# Side-chain changes in a minibinder against a bacterial HicB family antitoxin

The target was a bacterial HicB family antitoxin from a type II toxin-antitoxin system.

Target sequence: MKVLAFTAIFRKEGKEYSAFCPEFEVASCGSSIEEAQKNLTEAVHLYLESAKDLGILPDIMEEAGFEENKSVTASERYVAQITTQITGV

Starting binder sequence: SKEELKERLLKIIDKLSKIIGERKPGFPMKIKLPNTKIQAARLMAPIAAGPGEEMMEEIEEAMDDLDEEQLEKVVKRAEEFLEEKKAEQ

Backbone model:
């Protein structure tokens, strides 16, 4: 059994949180970050399980940037926060 | 038949929506794809989200692109998800 690590990006939208997984381009939301994360994980899981049922999971994983590894598979993605200075603020 | 499978899937989606509600993530989620095997797998993502009326139109169009074998696998996965959500009630 392999553990898959994927990225989740959250954005607060009013009273709710939207969640997005860039590796698979799957989205969900919830009333809290925890709920949005749970819902996103569920949607990604079902997408990947369906891909497995249809015999295309390796293709989807490769396109998403996942390399075969031991017990944890993670995509090669890099996230950074970068800064700029706004005059007069 | 394909029409029969499509009707079953629509009923499952309706039942799921009554349990999990409608989710409107603020991130885009692409459903229709050139490769119908990938498109079949992707259908589980919006189905898990409890789609609204506009997304349902796109989902129905995506179902029309699938062959009977592909649609049957989506129906089976969707039924399994519905049973899981019922057990959580």

All structures and binding outcomes here were computer predictions, not measurements.

## Design 1: p.Arg23Tyr + p.Ala41Glu

Combining p.Arg23Tyr + p.Ala41Glu was predicted to impair binding, so the starting binder remained the template. Its loop residue Arg23 had rested against target Cys29 and Asn39, and Ala41, in helix 2, against target Tyr47, Ser50 and Ala51. The variant could not be placed reliably. Glutamate may have been too large and charged for the alanine's niche, but the tyrosine could also have been responsible.

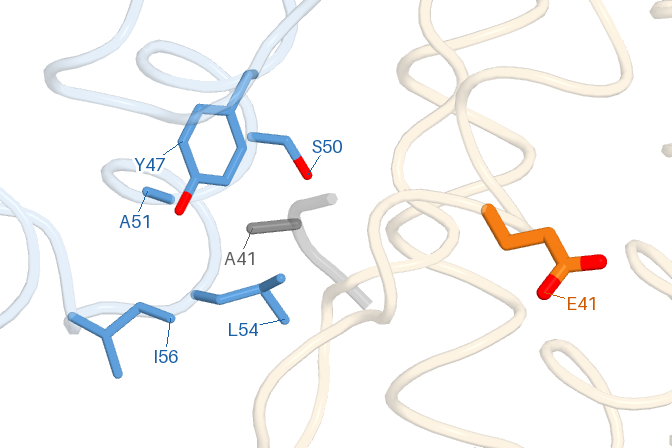
Binder p.Ala41Glu laid onto the template's pose near target Tyr47, Ser50 and Ala51, with the old side chain gray, the new one orange and target residues blue. Throughout, dashed lines are the polar contacts of just the one model drawn; only those that persist from model to model count as bonds in the text.

## Design 2: p.Met29Phe + p.Arg42Lys

With p.Met29Phe + p.Arg42Lys, predicted affinity was about the same, and the template stood. In the binder's loop, Phe29 covered target Val26 and Ala27 as methionine had. In helix 2, Lys42 kept arginine's hydrogen bonds to the backbone of target Phe24 and Glu25, along with its packing against Tyr47. Each replacement apparently preserved the useful chemistry.

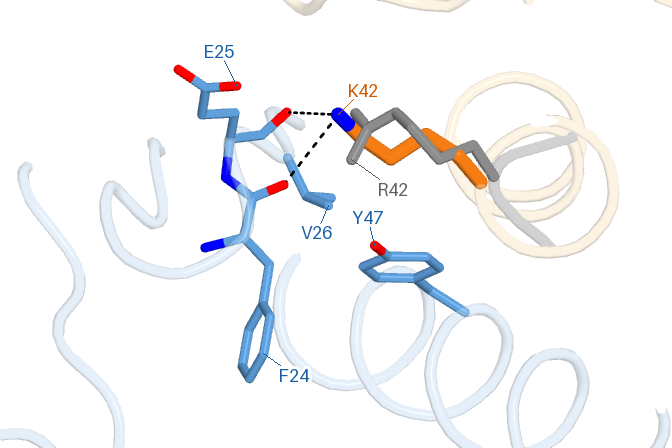
Binder p.Arg42Lys beside target Phe24, Glu25, Val26 and Tyr47.

## Design 3: p.Gly26Gln + p.Leu33Met

The pair p.Gly26Gln + p.Leu33Met was predicted to improve binding and became the template. The backbone of binder Gly26 had hydrogen-bonded to target Arg11 and Ser18; Gln26 kept the Ser18 bond, lost the Arg11 bond and leaned against Glu13. Loop position 33 made no stable target contact with either side chain. Which change helped was unclear.

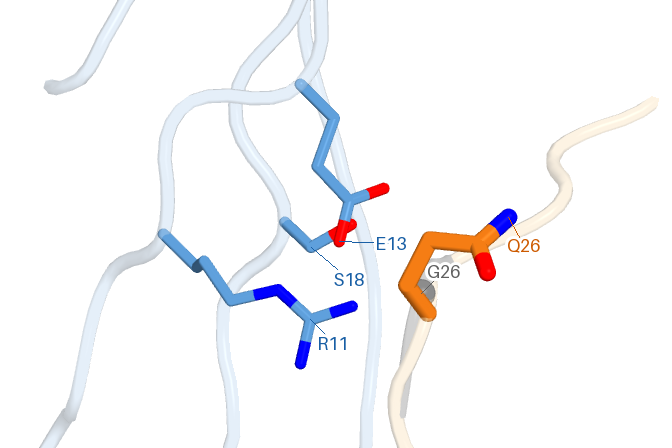
Binder p.Gly26Gln beside target Arg11, Glu13 and Ser18.

## Design 4: p.Arg23Lys

Predicted affinity was lower with p.Arg23Lys, which was discarded. Binder Arg23 had touched target Cys29 and Asn39, hydrogen-bonding to the latter, whereas lysine reached only Cys29. Since both were positive, arginine's longer reach and broad guanidinium group probably mattered more than charge alone.

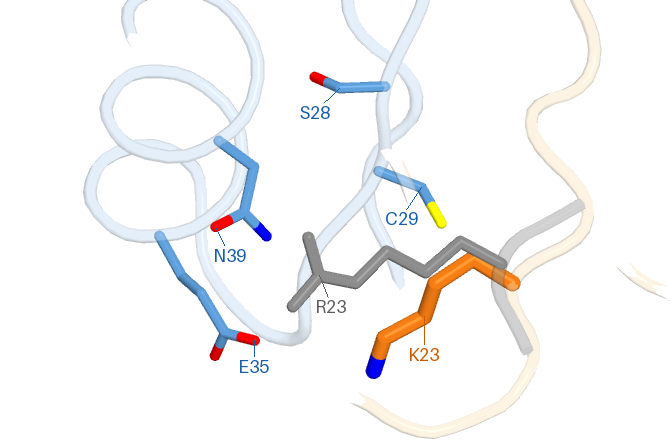
Binder p.Arg23Lys near target Ser28, Cys29, Glu35 and Asn39.

## Design 5: p.Glu84Lys

The charge reversal p.Glu84Lys was predicted to be harmless, but brought no gain and was not kept. Glu84, in the binder's helix 4, had no persistent target contact in this template, and lysine only grazed target Glu42. The opposite charges probably met too loosely to matter.

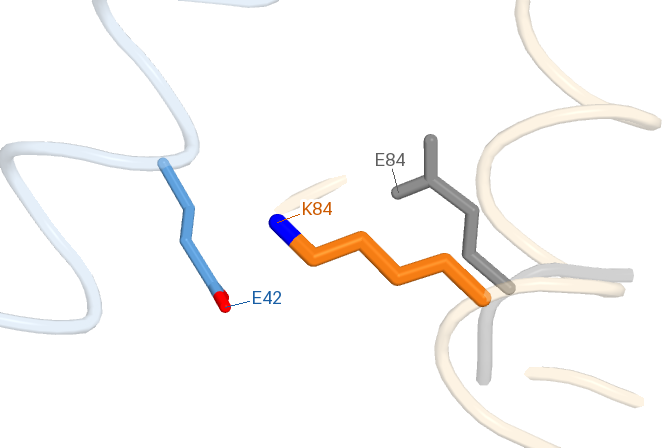
Binder p.Glu84Lys near target Glu42.

## Design 6: p.Phe27Asp + p.Met44Leu

Together, p.Phe27Asp + p.Met44Leu were predicted to impair binding severely, and both were dropped. Binder Phe27 had lain across target Arg11, Ser18, Ala19 and Phe20, while Met44 in helix 2 met target Leu46 and Ser50. No dependable binding mode emerged. Replacing a broad aromatic ring with a small carboxylate seemed the likelier cause, although leucine was never tested alone.

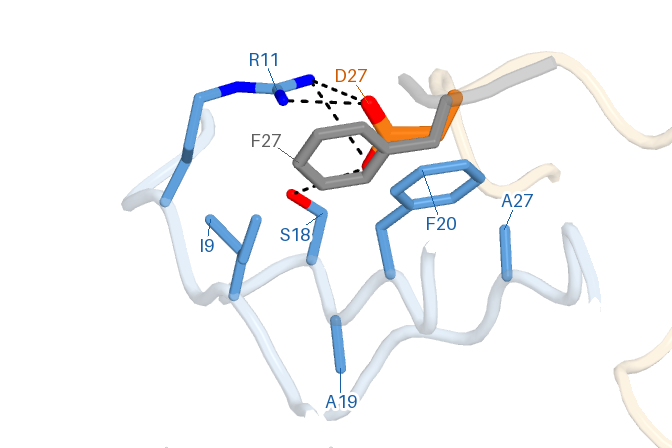
Binder p.Phe27Asp with target Ile9, Arg11, Ser18, Ala19, Phe20 and Ala27.

## Design 7: p.Met29Glu

On its own, p.Met29Glu gave much lower predicted affinity and was rejected. Binder Met29 had covered target Val26 and Ala27, and with glutamate the complex became uncertain. Given that phenylalanine had been tolerated, this patch apparently needed a nonpolar partner. A carboxylate would have shed water there with little compensation.

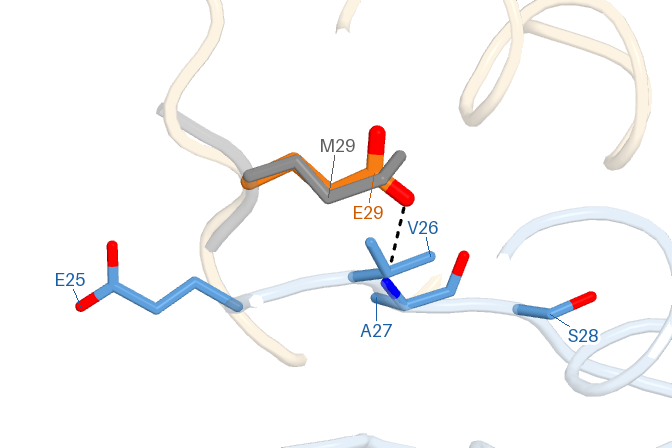
Binder p.Met29Glu near target Glu25, Val26, Ala27 and Ser28.

## Design 8: p.Arg77Val

The change p.Arg77Val was predicted to be harmful, so arginine stayed. From helix 4, binder Arg77 had formed salt bridges with target Glu49 and Asp53 and packed against Leu46 and Glu49. Valine merely brushed Leu46, Ser50 and Asp53, and binder Met44 also lost contact with target Ser50. A short, neutral side chain seemed poorly suited to this acidic helix face.

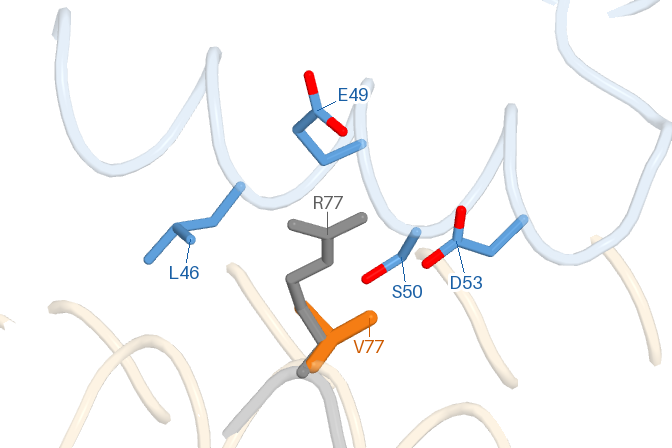
Binder p.Arg77Val facing target Leu46, Glu49, Ser50 and Asp53.

## Design 9: p.Pro25Val

Introducing p.Pro25Val lowered predicted affinity, and the template was retained. Binder Pro25 had sat along target Ala27, Ser28 and Cys29, but valine touched only Ala27. The neighboring binder Gln26 also lost its backbone hydrogen bond to target Ser18. Proline's ring probably both supplied packing and held the loop in shape.

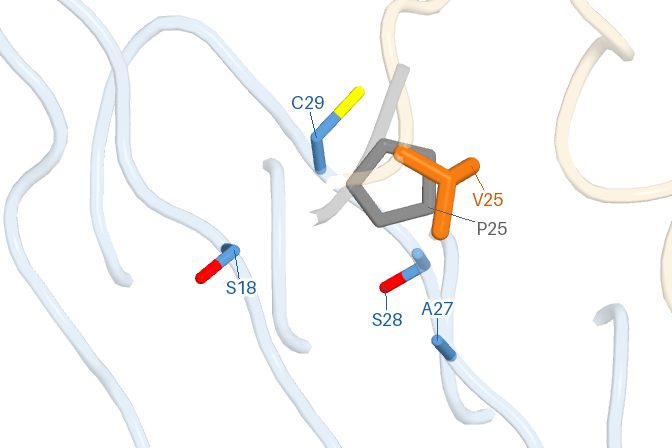
Binder p.Pro25Val beside target Ser18, Ala27, Ser28 and Cys29.

## Design 10: p.Gln26Gly + p.Gln70Glu

Predicted affinity was higher with p.Gln26Gly + p.Gln70Glu, and this became the template. The restored binder Gly26 gave up glutamine's packing on target Glu13, but its backbone hydrogen-bonded to Arg11 and Glu13 as well as Ser18. In helix 4, Glu70 touched target Leu54 as glutamine had. Glycine's flexibility may have helped the loop settle, though the changes were not separated. The result also hinted that Met33, still present, had contributed to the gain in design 3.

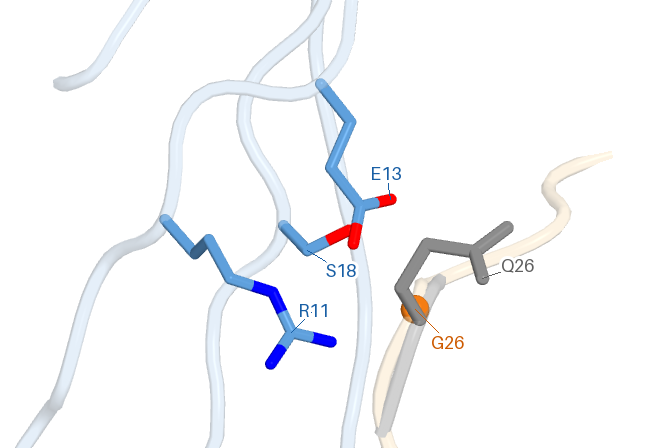
Binder p.Gln26Gly beside target Arg11, Glu13 and Ser18.

## Design 11: p.Lys24Glu + p.Pro28Ala

The loop changes p.Lys24Glu + p.Pro28Ala were predicted to be very harmful and were abandoned. Binder Lys24 had only skimmed target Cys29, and Pro28 had lightly touched target Phe20 and Glu25, yet the variant had no trustworthy placement. Such faint contacts did not explain the loss. Reversed charge or a loosened loop might have been responsible.

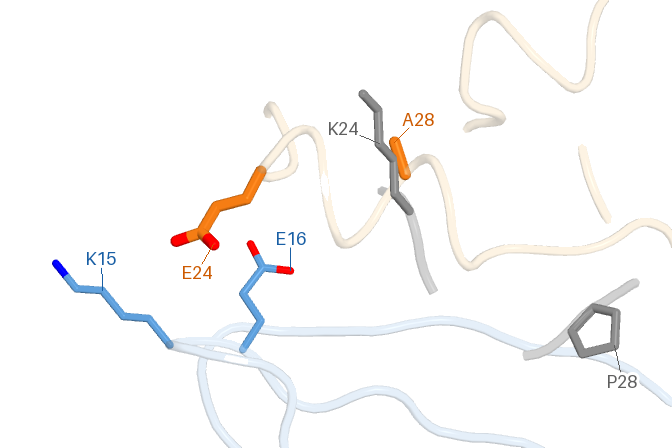
Binder p.Lys24Glu + p.Pro28Ala laid onto the template's pose, with target Lys15 and Glu16.

## Design 12: p.Met29His + p.Lys37Trp

With p.Met29His + p.Lys37Trp, predicted affinity fell sharply, so neither was kept. Binder Met29 had packed against target Val26 and Ala27, and Lys37 in helix 2 against target Ile56; the new arrangement was too uncertain to read. Histidine may have been too polar for a site that accepted phenylalanine, or tryptophan too bulky for its own.

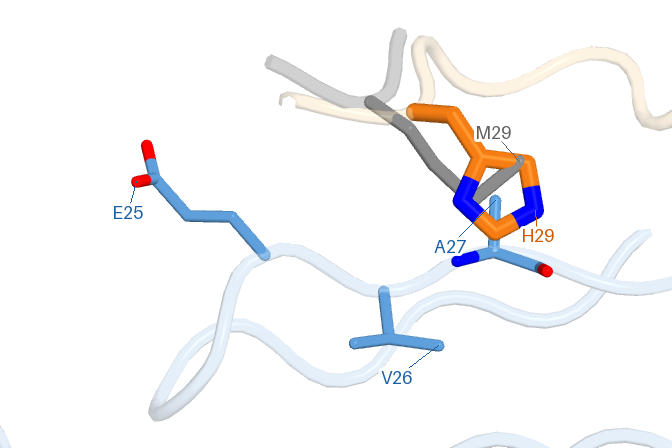
Binder p.Met29His near target Glu25, Val26 and Ala27.

## Design 13: p.Met29Ala + p.Ala48Glu

The combination p.Met29Ala + p.Ala48Glu was predicted to impair binding greatly and was set aside. In the template, binder Met29 covered target Val26 and Ala27, and Ala48 in helix 2 met target Ala43. The variant gave no credible complex. Alanine may have left a hydrophobic gap, while glutamate may have forced charge into a tight spot; either could have sufficed.

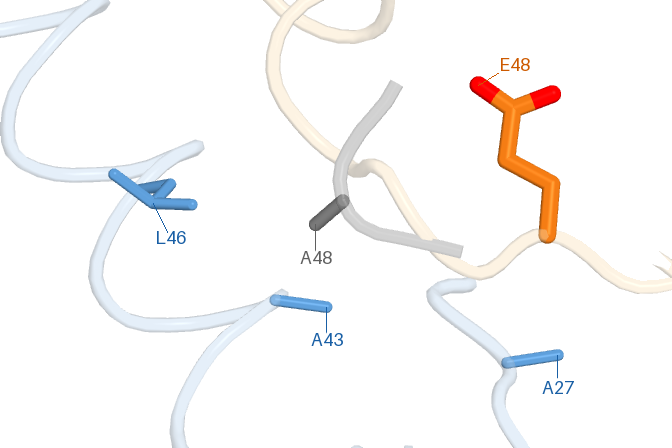
Binder p.Ala48Glu laid onto the template's pose near target Ala27, Ala43 and Leu46.

## Design 14: p.Glu84Lys

Repeated on the newer template, p.Glu84Lys left predicted affinity essentially unchanged and was not adopted. Binder Lys84 again just brushed target Glu42, where glutamate had made no lasting contact. Binder Arg23 lost its packing against target Asn39, without an evident net cost.

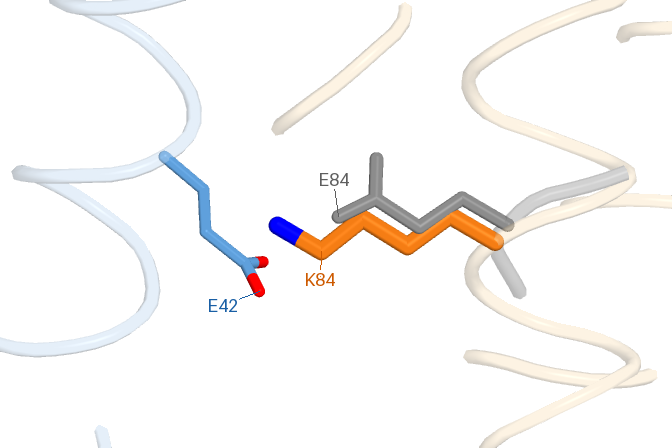
Binder p.Glu84Lys near target Glu42.

## Design 15: p.Pro46Ala

The change p.Pro46Ala was predicted to improve binding greatly, and this design became the template. Neither residue made steady target contact from this position in the binder's helix 2. Nearby, however, binder Ala45 gained packing against target Tyr47, and Ala48 against target Leu46. Binder Arg77 traded packing on target Leu46 for Asp53, and Gly26 lost its bond to target Glu13. Proline lacks the backbone NH that helical hydrogen bonding uses, so alanine may have let the helix become more regular and sit closer.

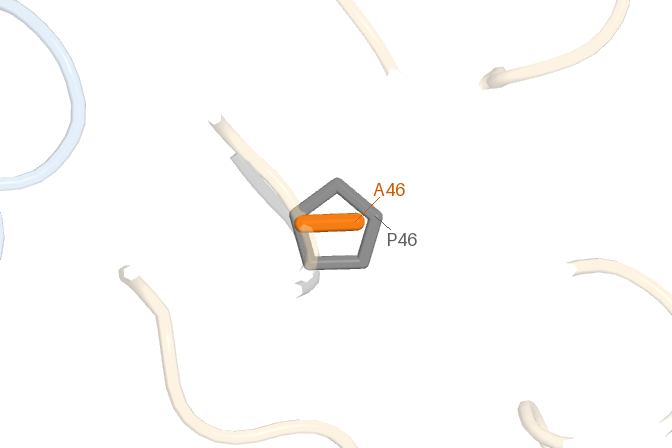
Binder p.Pro46Ala, with no target residue close enough to draw.

## Design 16: p.Thr36Ser + p.Glu70Gln

Taken together, p.Thr36Ser + p.Glu70Gln were predicted to be neutral, and the template stood. Binder position 36, in helix 2, stayed without stable target contact, and Gln70 touched target Leu54 just as glutamate had. Hydrogen bonds reappeared from binder Arg23 to target Asn39 and from binder Gly26 to target Glu13, without a net benefit. The charge at position 70 seemed to matter little.

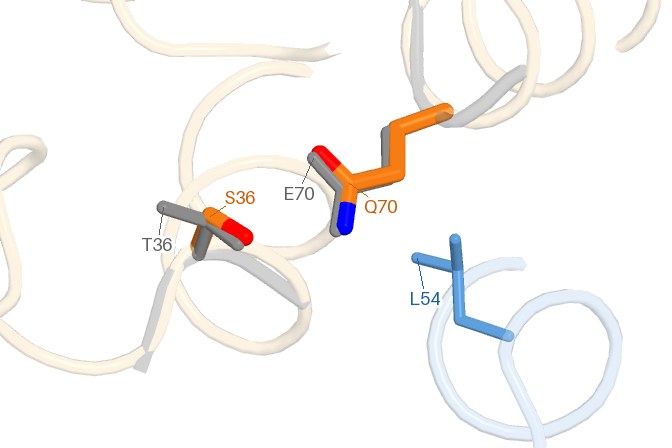
Binder p.Glu70Gln + p.Thr36Ser, with target Leu54.

## Design 17: p.Glu69Asp

Predicted affinity hardly moved with p.Glu69Asp, which was not carried forward. Neither side chain engaged the target consistently from the binder's helix 4, so shortening it while keeping its charge presumably disturbed little.

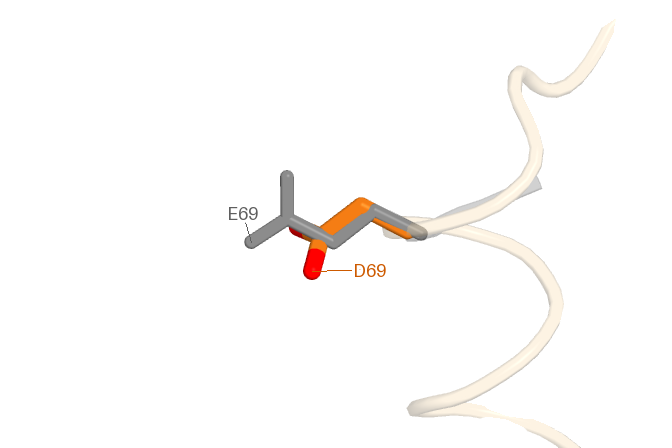
Binder p.Glu69Asp, with no target residue close enough to draw.

## The final binder

Design 15 was the best overall, with much higher predicted affinity than the starting binder and a confidently modelled interface. It carried p.Leu33Met + p.Pro46Ala + p.Gln70Glu, with position 26 back at glycine.

Final binder sequence: SKEELKERLLKIIDKLSKIIGERKPGFPMKIKMPNTKIQAARLMAAIAAGPGEEMMEEIEEAMDDLDEEELEKVVKRAEEFLEEKKAEQ

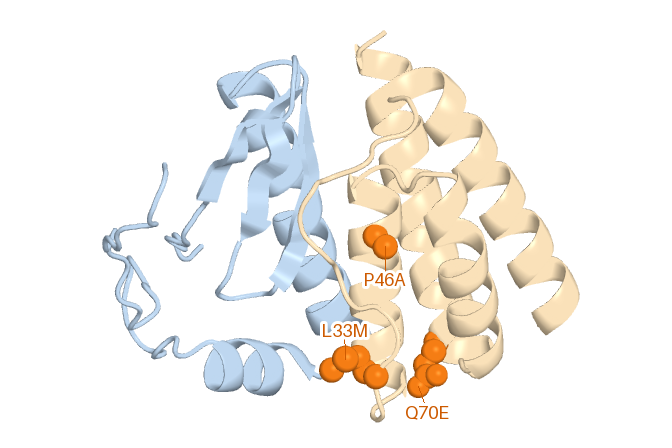
The whole final complex, with the target pale blue, the binder pale orange and side chains differing from the start as orange spheres.

## What this target wanted from a binder

Against the target's strands, the predictions favored a binder loop with rigid Pro25, an aromatic Phe27 and a sizeable hydrophobic residue, methionine or phenylalanine, at 29. Gly26 offered backbone hydrogen bonds to target Arg11 and Ser18, and arginine was preferred to lysine at 23, beside target Asn39.

Against the target's helices, they favored alanine over proline at binder position 46, the only single change predicted to be helpful. Small Ala41, Ala45 and Ala48 packed around target Ala43, Leu46, Tyr47 and Ser50, alongside binder Met44. Arginine or lysine at binder position 42 bonded to the backbone of target Phe24 and Glu25, while long, positive Arg77 paired with target Glu49 and Asp53. Binder positions 36, 69, 70 and 84 seemed tolerant of the changes tried.

The clearest things to avoid, by these predictions, were glutamate at binder position 29 and valine at 25 or 77. Acidic residues at 24, 27, 41 and 48, tryptophan at 37 and loss of Pro28 also looked risky, but each was tested only alongside another change.